Engineer: The target is a bacterial multi-ubiquitin domain-containing protein: MAGPNGRASPAGPNLEAEGGPKMTDTPTLTEERKRPPRTYTITVNEDTEVTLTEHKLTGAEIKAATIDAGAPIQPDFVLSKVLPNGKQRIVPDDKQIHVEDGDEFWAVPGDDNS

The starting binder is a nanobody, numbered sequentially along its chain: QVQLQESGGGLVQAGGSLRLSCAASGTLDNVIYMGWYRQAPGKERELVAGIRSSGGPIYADSVKGRFTISRDNAKNTVYLQMNSLKPEDTAVYYCAVAEKDPGNPDELTLYWGQGTQVTVSS

This is the structural model for those sequences.
């Protein structure tokens, strides 16, 4: 099953940059228009949802975040990303990948090549 | 291509023991993990125990000291000895094998057995 579509921006309509501050049409003056940090929710081992604030992470960083979320995995587990064809691509500890909402991963015991 | 057959489940009184077996058939070239997951009604599937091809066992905290994983490489079979069983151990137990794809070692396949029921009555 395909994950959520590759959204270049976090939710919402899109192509228009937020532009600089605008004073027309809104009663809100030049108040800083802060965007909340974008978050990406992934699932590991079908039982752990992990909320990430970064778009690019290494395999080691994904596992560390998963451990912080309470999953009973260890840093030397083999991380893989579930692909649309049902196979899984191994994500090495030092390789950065892009994460998107709905990405699914498995972290299973394995060899120590991480 | 890989087929997994679990056996050994059943009904047992609390405090009792069961031994699960999982025999893998077919070609196993690059296995990195063989082990067990379980799923109780209304809960998600969780890791119970397993053994890496490179070494040591792994156990969920809830079963440490009570369950023992072992493997017979000649038979491509993994065993789970479950002692001191509790009603909380009631679940369907699934054998799982993780194998690197022989044609593409950057890819992994996770194979699942069909499950064997373990019921622990008080």
């Amino acid at each position: 099953m395909a994950g959520p579509n590759g959204r270049a921006s976090p939710a919402g309509p899109n192509l228009e940059a937020e532009g600089g501050p605008k004073m027309t049409d809104t009663p809100t003056l030049t108040e800083e228009r802060k965007r909340p940090p974008r978050t990406y929710t992934i699932t590991v081992n079908e039982d752990t949802e992990v909320t990430l604030t970064e778009h690019k992470l290494t395999g080691a960083e994904i596992k560390a975040a998963t451990i912080d979320a309470g999953a009973p995995i260890q840093p030397d587990f083999v991380l893989s990303k579930v692909l649309p064809n049902g196979k899984q691509r191994i994500v090495p500890d030092d390789k950065q990948i892009h994460v998107e909402d709905g990405d699914e991963f498995w972290a299973v015991p394995g060899d120590d090549n991480s | 291509q890989v087929q997994l057959q679990e056996s050994g489940g059943g009904l047992v009184q609390a405090g009792g023991s069961l031994r699960l077996s999982c025999a893998a058939s077919g070609t196993l070239d690059n296995v990195i993990y063989m082990g067990w997951y379980r799923q109780a009604p209304g809960k998600e599937r969780e890791l119970v125990a397993g053994i890496r091809s490179s070494g040591g066992p792994i156990y969920a905290d809830s079963v440490k000291g009570r369950f023992t994983i072992s493997r017979d490489n000649a038979k491509n079979t993994v065993y789970l000895q479950m002692n001191s069983l509790k009603p909380e151990d009631t679940a369907v137990y699934y054998c799982a094998v993780a194998e690197k794809d022989p044609g593409n070692p950057d890819e992994l396949t996770l194979y699942w057995g069909q499950g064997t029921q373990v019921t622990v009555s008080s």

Analyst: All structures and effects here are computed rather than measured, with each effect resting on how a model scores the predicted interface.

Engineer: What does Y to F at position 33, in the binder's CDR1, do?

Analyst: The mutant is predicted to bind more tightly and becomes the reference, the design that further substitutions build on. Either ring rests against target P109, and binder R52 loses a hydrogen bond to the backbone of target G110. A ring without a polar tip may suit this spot, but the contacts do not explain the gain.

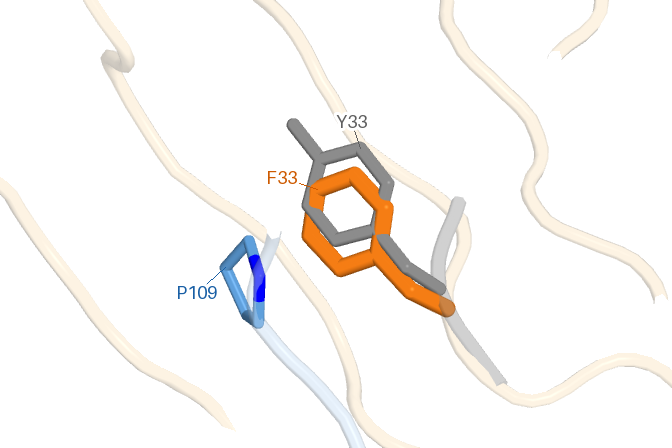
Y to F at binder position 33 beside target P109, with the old side chain gray, the new one orange and the target blue. Throughout, dashed lines are the polar contacts of just the one model drawn; the text follows the consensus of the predictions, so the two can differ.

Engineer: And L to A at position 110, in CDR3?

Analyst: It scores far below the reference. The leucine lies against target W106 and V108, whereas the alanine mutant cannot be placed reliably on the target. A methyl group is probably too small to cover that hydrophobic patch.

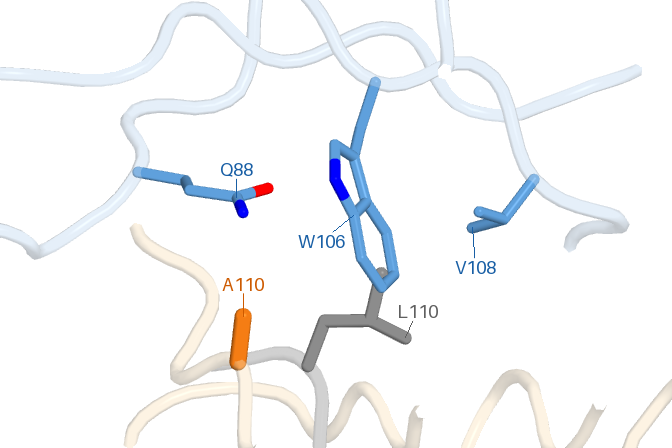
L to A at binder position 110, with target Q88, W106 and V108.

Engineer: What about R to S at position 52 with S to E at 53, both in CDR2?

Analyst: The modelled interaction gets weaker. Position 52 gives up its salt bridge to target D76 and its contact with P109, keeping only G110. Position 53 loses its hydrogen bond to target D111. Removing a positive charge and adding a negative one plausibly suits these aspartates poorly, though the two effects cannot be separated.

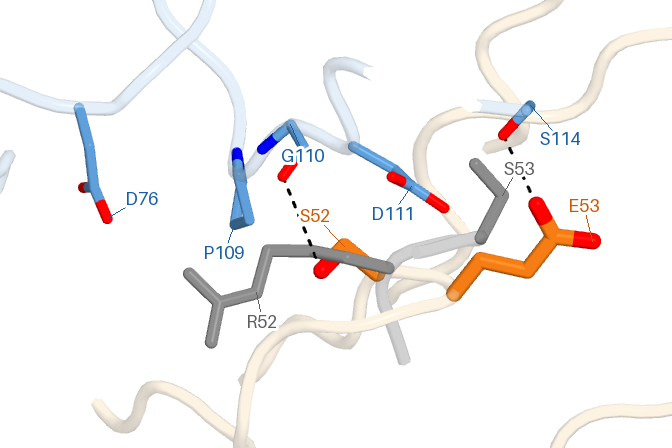
R to S at binder position 52 and S to E at 53, with target D76, P109, G110 and D111.

Engineer: How does I to Y at position 32 in CDR1 fare, together with D to Y at 106 in CDR3?

Analyst: This mutant is a poorer predicted binder. Binder Y32 still touches target G110 but loses the isoleucine's contact with V78, and binder K100 comes away from target I90. Position 106 keeps its backbone hydrogen bond to I90. The lost packing may be responsible, but neither substitution is isolated.

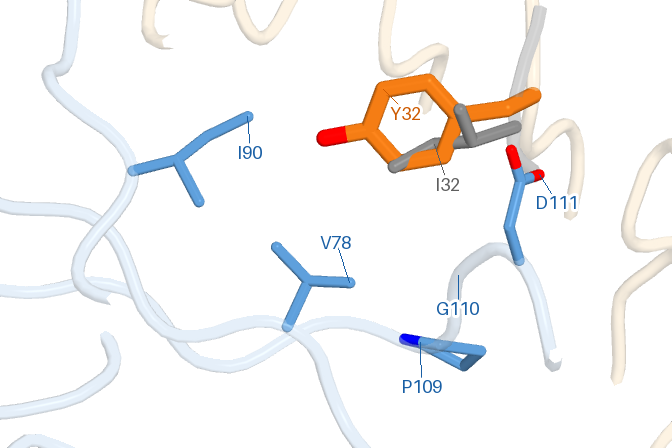
I to Y at binder position 32, with target residues including V78, I90 and G110.

Engineer: What happens with S to N at position 54, in CDR2?

Analyst: It scores about level with the reference, so the serine stays. Both small polar side chains only graze target D111 in these models. Binder R52 loses its contact with target P109 at no evident cost.

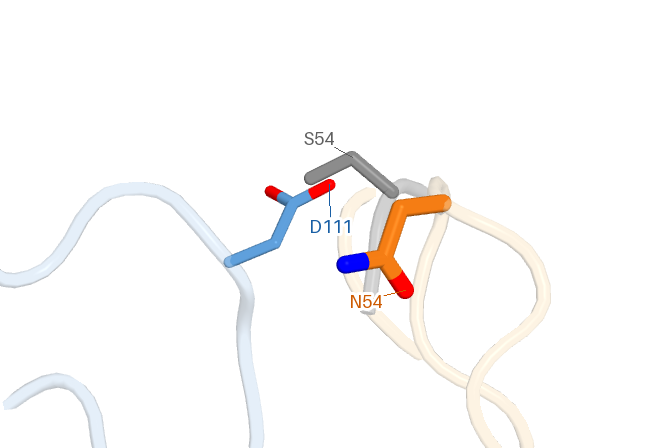
S to N at binder position 54, beside target D111.

Engineer: And I to R at position 32 with D to F at 106?

Analyst: That pair is far inferior by the score. The reference has binder I32 against target V78 and G110, and the backbone of binder D106 bonded to target I90, but the mutant has no dependable binding geometry to compare. A charge beside the nonpolar valine could be unfavorable, although the phenylalanine may also contribute.

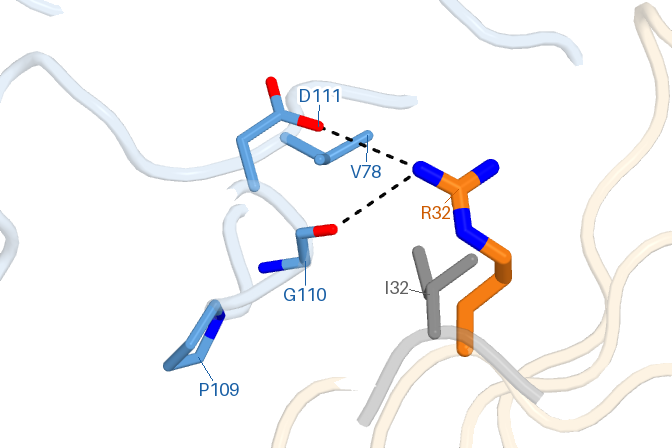
I to R at binder position 32, with target V78, P109, G110 and D111.

Engineer: What comes of R to Y at position 52 plus D to G at 106?

Analyst: The mutant is predicted to bind much more weakly, and its placement is too uncertain to read contacts from. Tyrosine cannot reproduce the arginine's salt bridge to target D76, and glycine may loosen the backbone that pairs with target I90. Either could account for the drop.

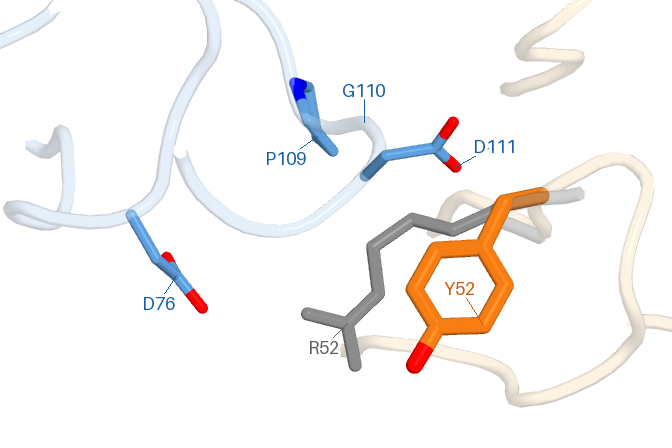
R to Y at binder position 52, with the mutant overlaid on the reference pose near target D76, P109, G110 and D111.

Engineer: How about L to H at position 108, in CDR3?

Analyst: It scores below the reference. Histidine keeps the leucine's backbone hydrogen bond to target Q88 and its packing against I90, and adds hydrogen bonds to S80 and Q88. Meanwhile, binder L110 loses touch with target V108. The new bonds perhaps fail to repay the cost of taking a polar ring out of water.

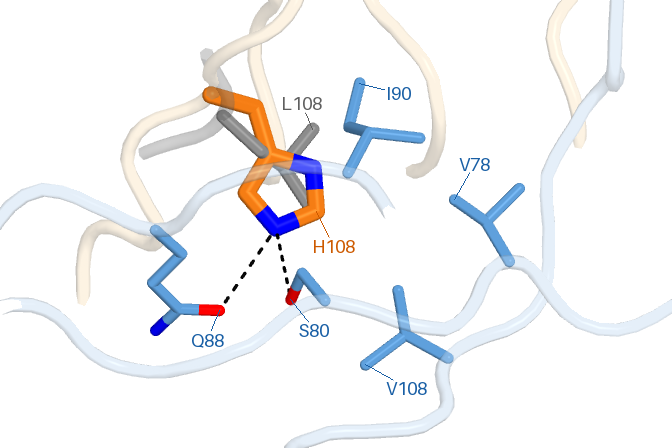
L to H at binder position 108, with target residues including S80, Q88 and I90.

Engineer: And D to M at position 106 with E to L at 107, in the same loop?

Analyst: The modelled interaction gets stronger, and this mutant, which also carries F33, is the new reference. Binder M106 keeps the backbone bond to target I90 and adds packing against I90 and P92. Binder L107 lies along target R89, where the glutamate only brushed K87 and Q88. Nonpolar side chains probably cover this surface better than the two acids, but the gain belongs to the pair.

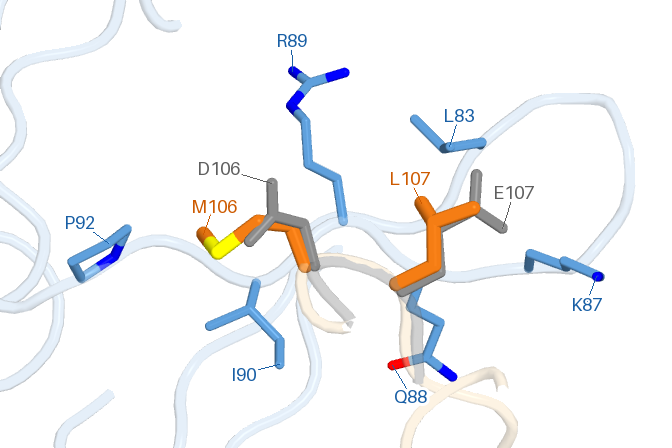
D to M at binder position 106 and E to L at 107, with target residues including R89, I90 and P92.

Engineer: What does L to Y at position 108 do?

Analyst: It makes a poorer predicted binder. Tyrosine retains the backbone bond to target Q88 and the contact with I90, adding packing against S80 and Q88 and a hydrogen bond to S80. However, binder K100 loses its contact with target I90. As with histidine, a polar ring seems to fit less well than leucine despite touching more.

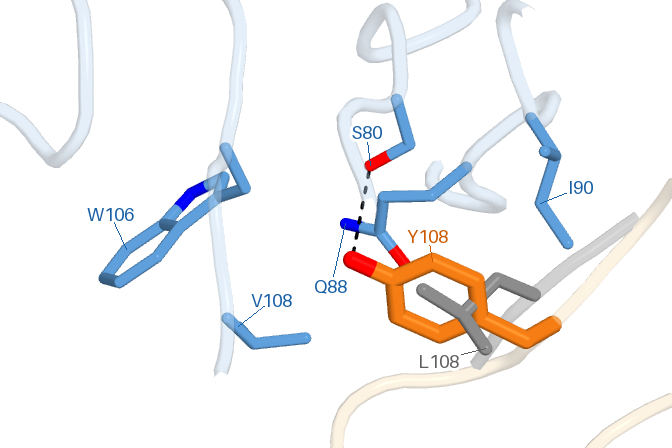
L to Y at binder position 108, with target residues including S80, Q88 and I90.

Engineer: What about P to H at position 105 with L to V at 110, both in CDR3?

Analyst: The mutant scores far below the reference. Position 105 hardly reaches target I90 with either residue. Binder V110 loses the leucine's contact with target W106 and only skims Q88. That echoes the alanine result and suggests position 110 needs reach, although losing the proline could also alter the loop.

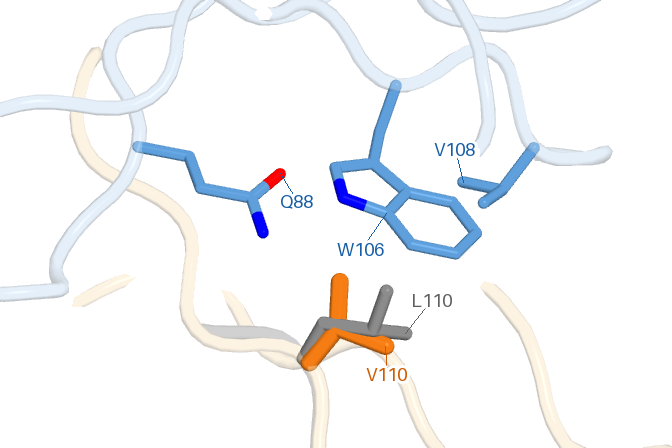
L to V at binder position 110, with target Q88, W106 and V108.

Engineer: And F back to Y at position 33, with L to Y at 110?

Analyst: Predicted binding is much weaker. Binder Y110 touches target Q88 and V108 as well as W106, binder Y33 adds target V108 to P109, and binder R45 gains a salt bridge to target E46. Yet binder L47 and K100 part from target F77 and I90, respectively. The extra bulk may shift the nanobody away from packing that matters more.

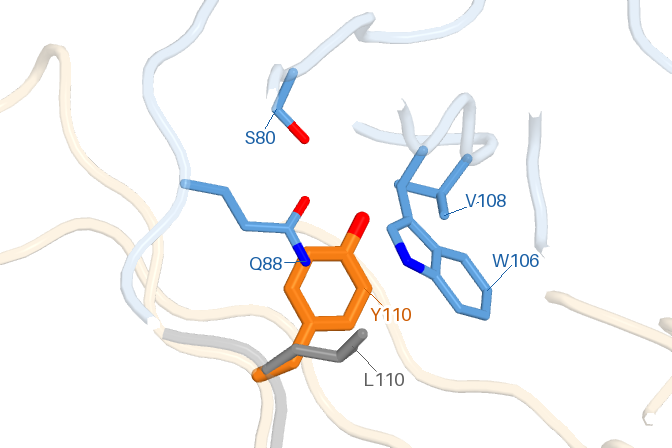
L to Y at binder position 110, with the old binder overlaid on the new pose near target S80, Q88, W106 and V108.

Engineer: How does S to R at position 54 fare with I to A at 58, in CDR2?

Analyst: It is inferior by the score. In the current reference, binder S54 hydrogen bonds to target D111 through both backbone and side chain. Arginine keeps the backbone bond and lies against D111. Binder A58 has no consistent contact, whereas isoleucine covers target F77 and P109. That lost hydrophobic packing is the likelier cause, though it is not tested alone.

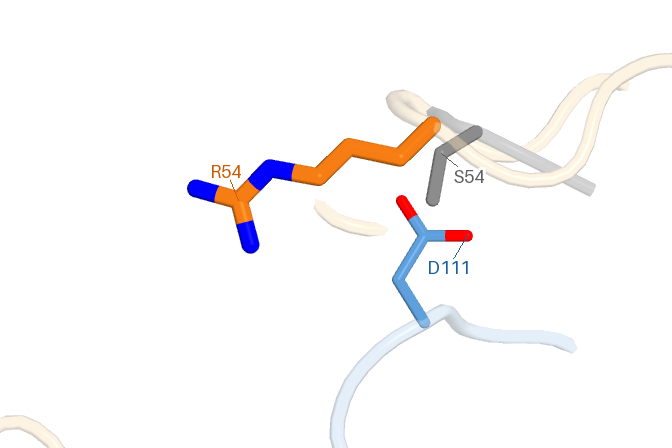
S to R at binder position 54, beside target D111.

Engineer: What happens with F to S at position 33 and S to F at 54?

Analyst: Predicted binding is essentially unchanged, and the reference stands. Position 33 trades packing against target P109 for a hydrogen bond to its backbone, while position 54 trades hydrogen bonds to target D111 for packing. Both exchanges may be neutral, or one may offset the other.

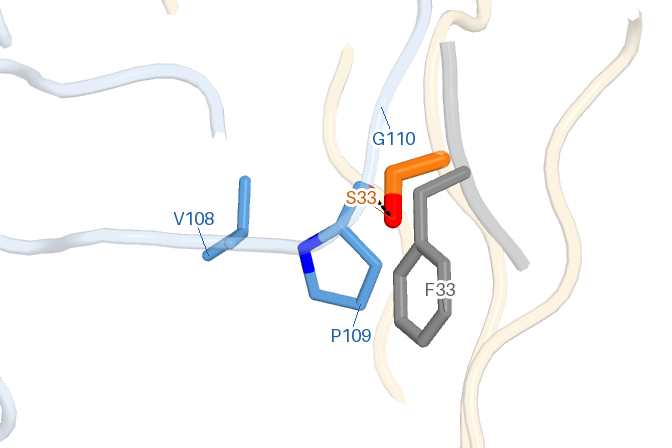
F to S at binder position 33, with target V108, P109 and G110.

Engineer: And F to Y at position 33 by itself?

Analyst: The modelled interaction gets weaker, in agreement with the first mutant. Both rings meet target P109, and binder Y37 even gains contact with target W106, so the contacts again leave the preference unexplained. The drop is smaller than when tyrosine also occupies binder position 110, which suggests that substitution carries its own cost.

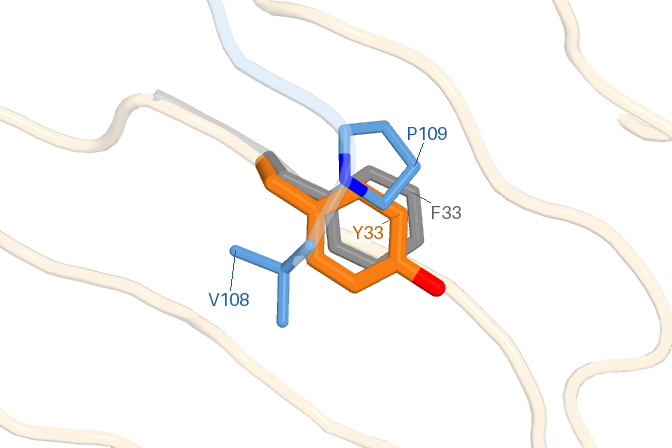
F to Y at binder position 33, with target V108 and P109.

Engineer: What does D to Y at position 101, in CDR3, do?

Analyst: This mutant is predicted to bind more weakly. The aspartate forms a salt bridge with target K87, while tyrosine merely rests against the lysine. Packing is apparently a poor replacement for the charge pair.

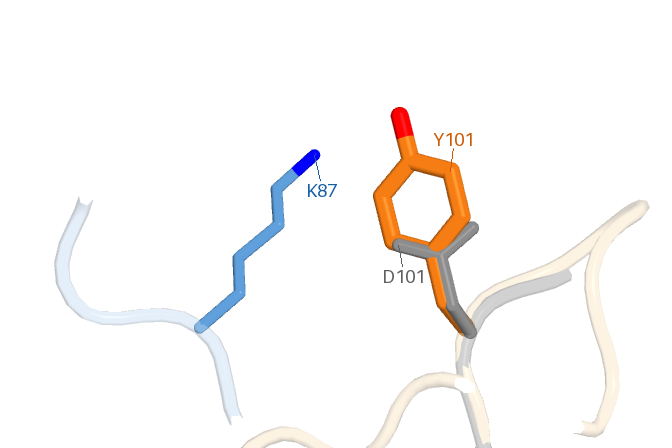
D to Y at binder position 101, beside target K87.

Engineer: How about R to Q at position 52 with L to F at 110?

Analyst: It scores below the reference. Binder Q52 stays against target P109 and G110 and bonds to the G110 backbone, but the salt bridge to D76 is gone. Binder F110 reaches target Q88 and V108 besides W106, while binder K100 loses target I90. The missing charge, the larger ring or both could be responsible.

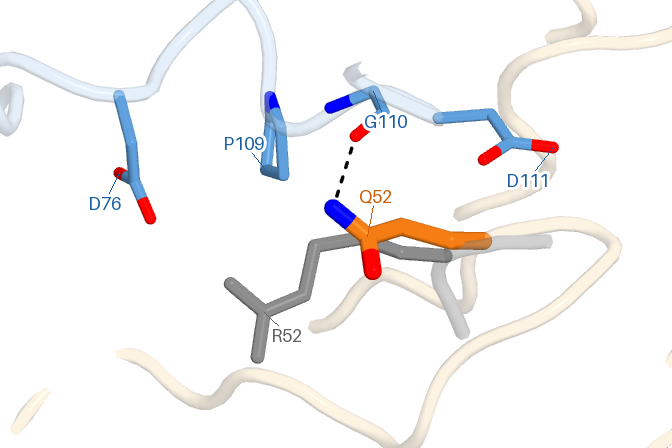
R to Q at binder position 52, with target D76, P109, G110 and D111.

Engineer: Which design is best overall?

Analyst: The one with Y to F at position 33, D to M at 106 and E to L at 107. It is a better predicted binder than the start, and its interface is modelled with confidence.

Its sequence is: QVQLQESGGGLVQAGGSLRLSCAASGTLDNVIFMGWYRQAPGKERELVAGIRSSGGPIYADSVKGRFTISRDNAKNTVYLQMNSLKPEDTAVYYCAVAEKDPGNPMLLTLYWGQGTQVTVSS

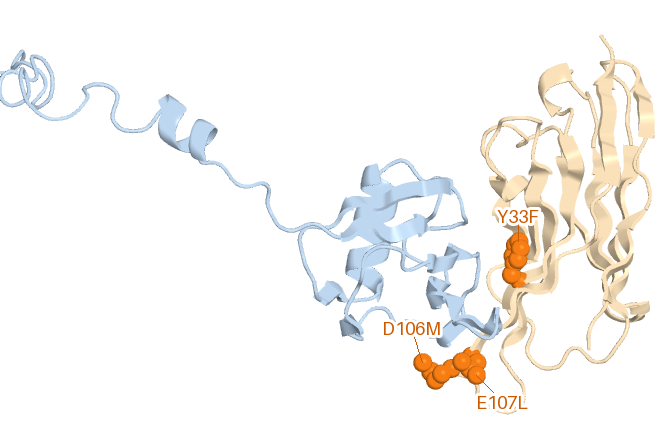
The whole final complex, with the target pale blue, the binder pale orange and the side chains that differ from the start as orange spheres.

Engineer: So what does this target want from a binder?

Analyst: The predictions favor a CDR3 whose backbone pairs with target I90 and Q88 through positions 106 and 108, and whose side chains there are nonpolar and aliphatic. That means binder M106 and L107 together over target R89, I90 and P92, leucine at 108 against target I90, and leucine at 110 against target W106.

They also favor opposite charges, with binder D101 facing target K87 and, probably, binder R52 facing target D76, although R52 is only ever changed alongside another residue. The same caution applies to keeping binder I32 on target V78 and binder I58 on target F77 and P109. Phenylalanine is preferred to tyrosine at binder position 33, while position 54 appears fairly tolerant.

The predictions argue against shortening binder L110, putting polar rings at 108 or giving up either salt bridge, and the mutants with aromatic rings at 110 also score lower. Extra contacts alone are a poor guide, since several mutants gain them and are still predicted to bind more weakly.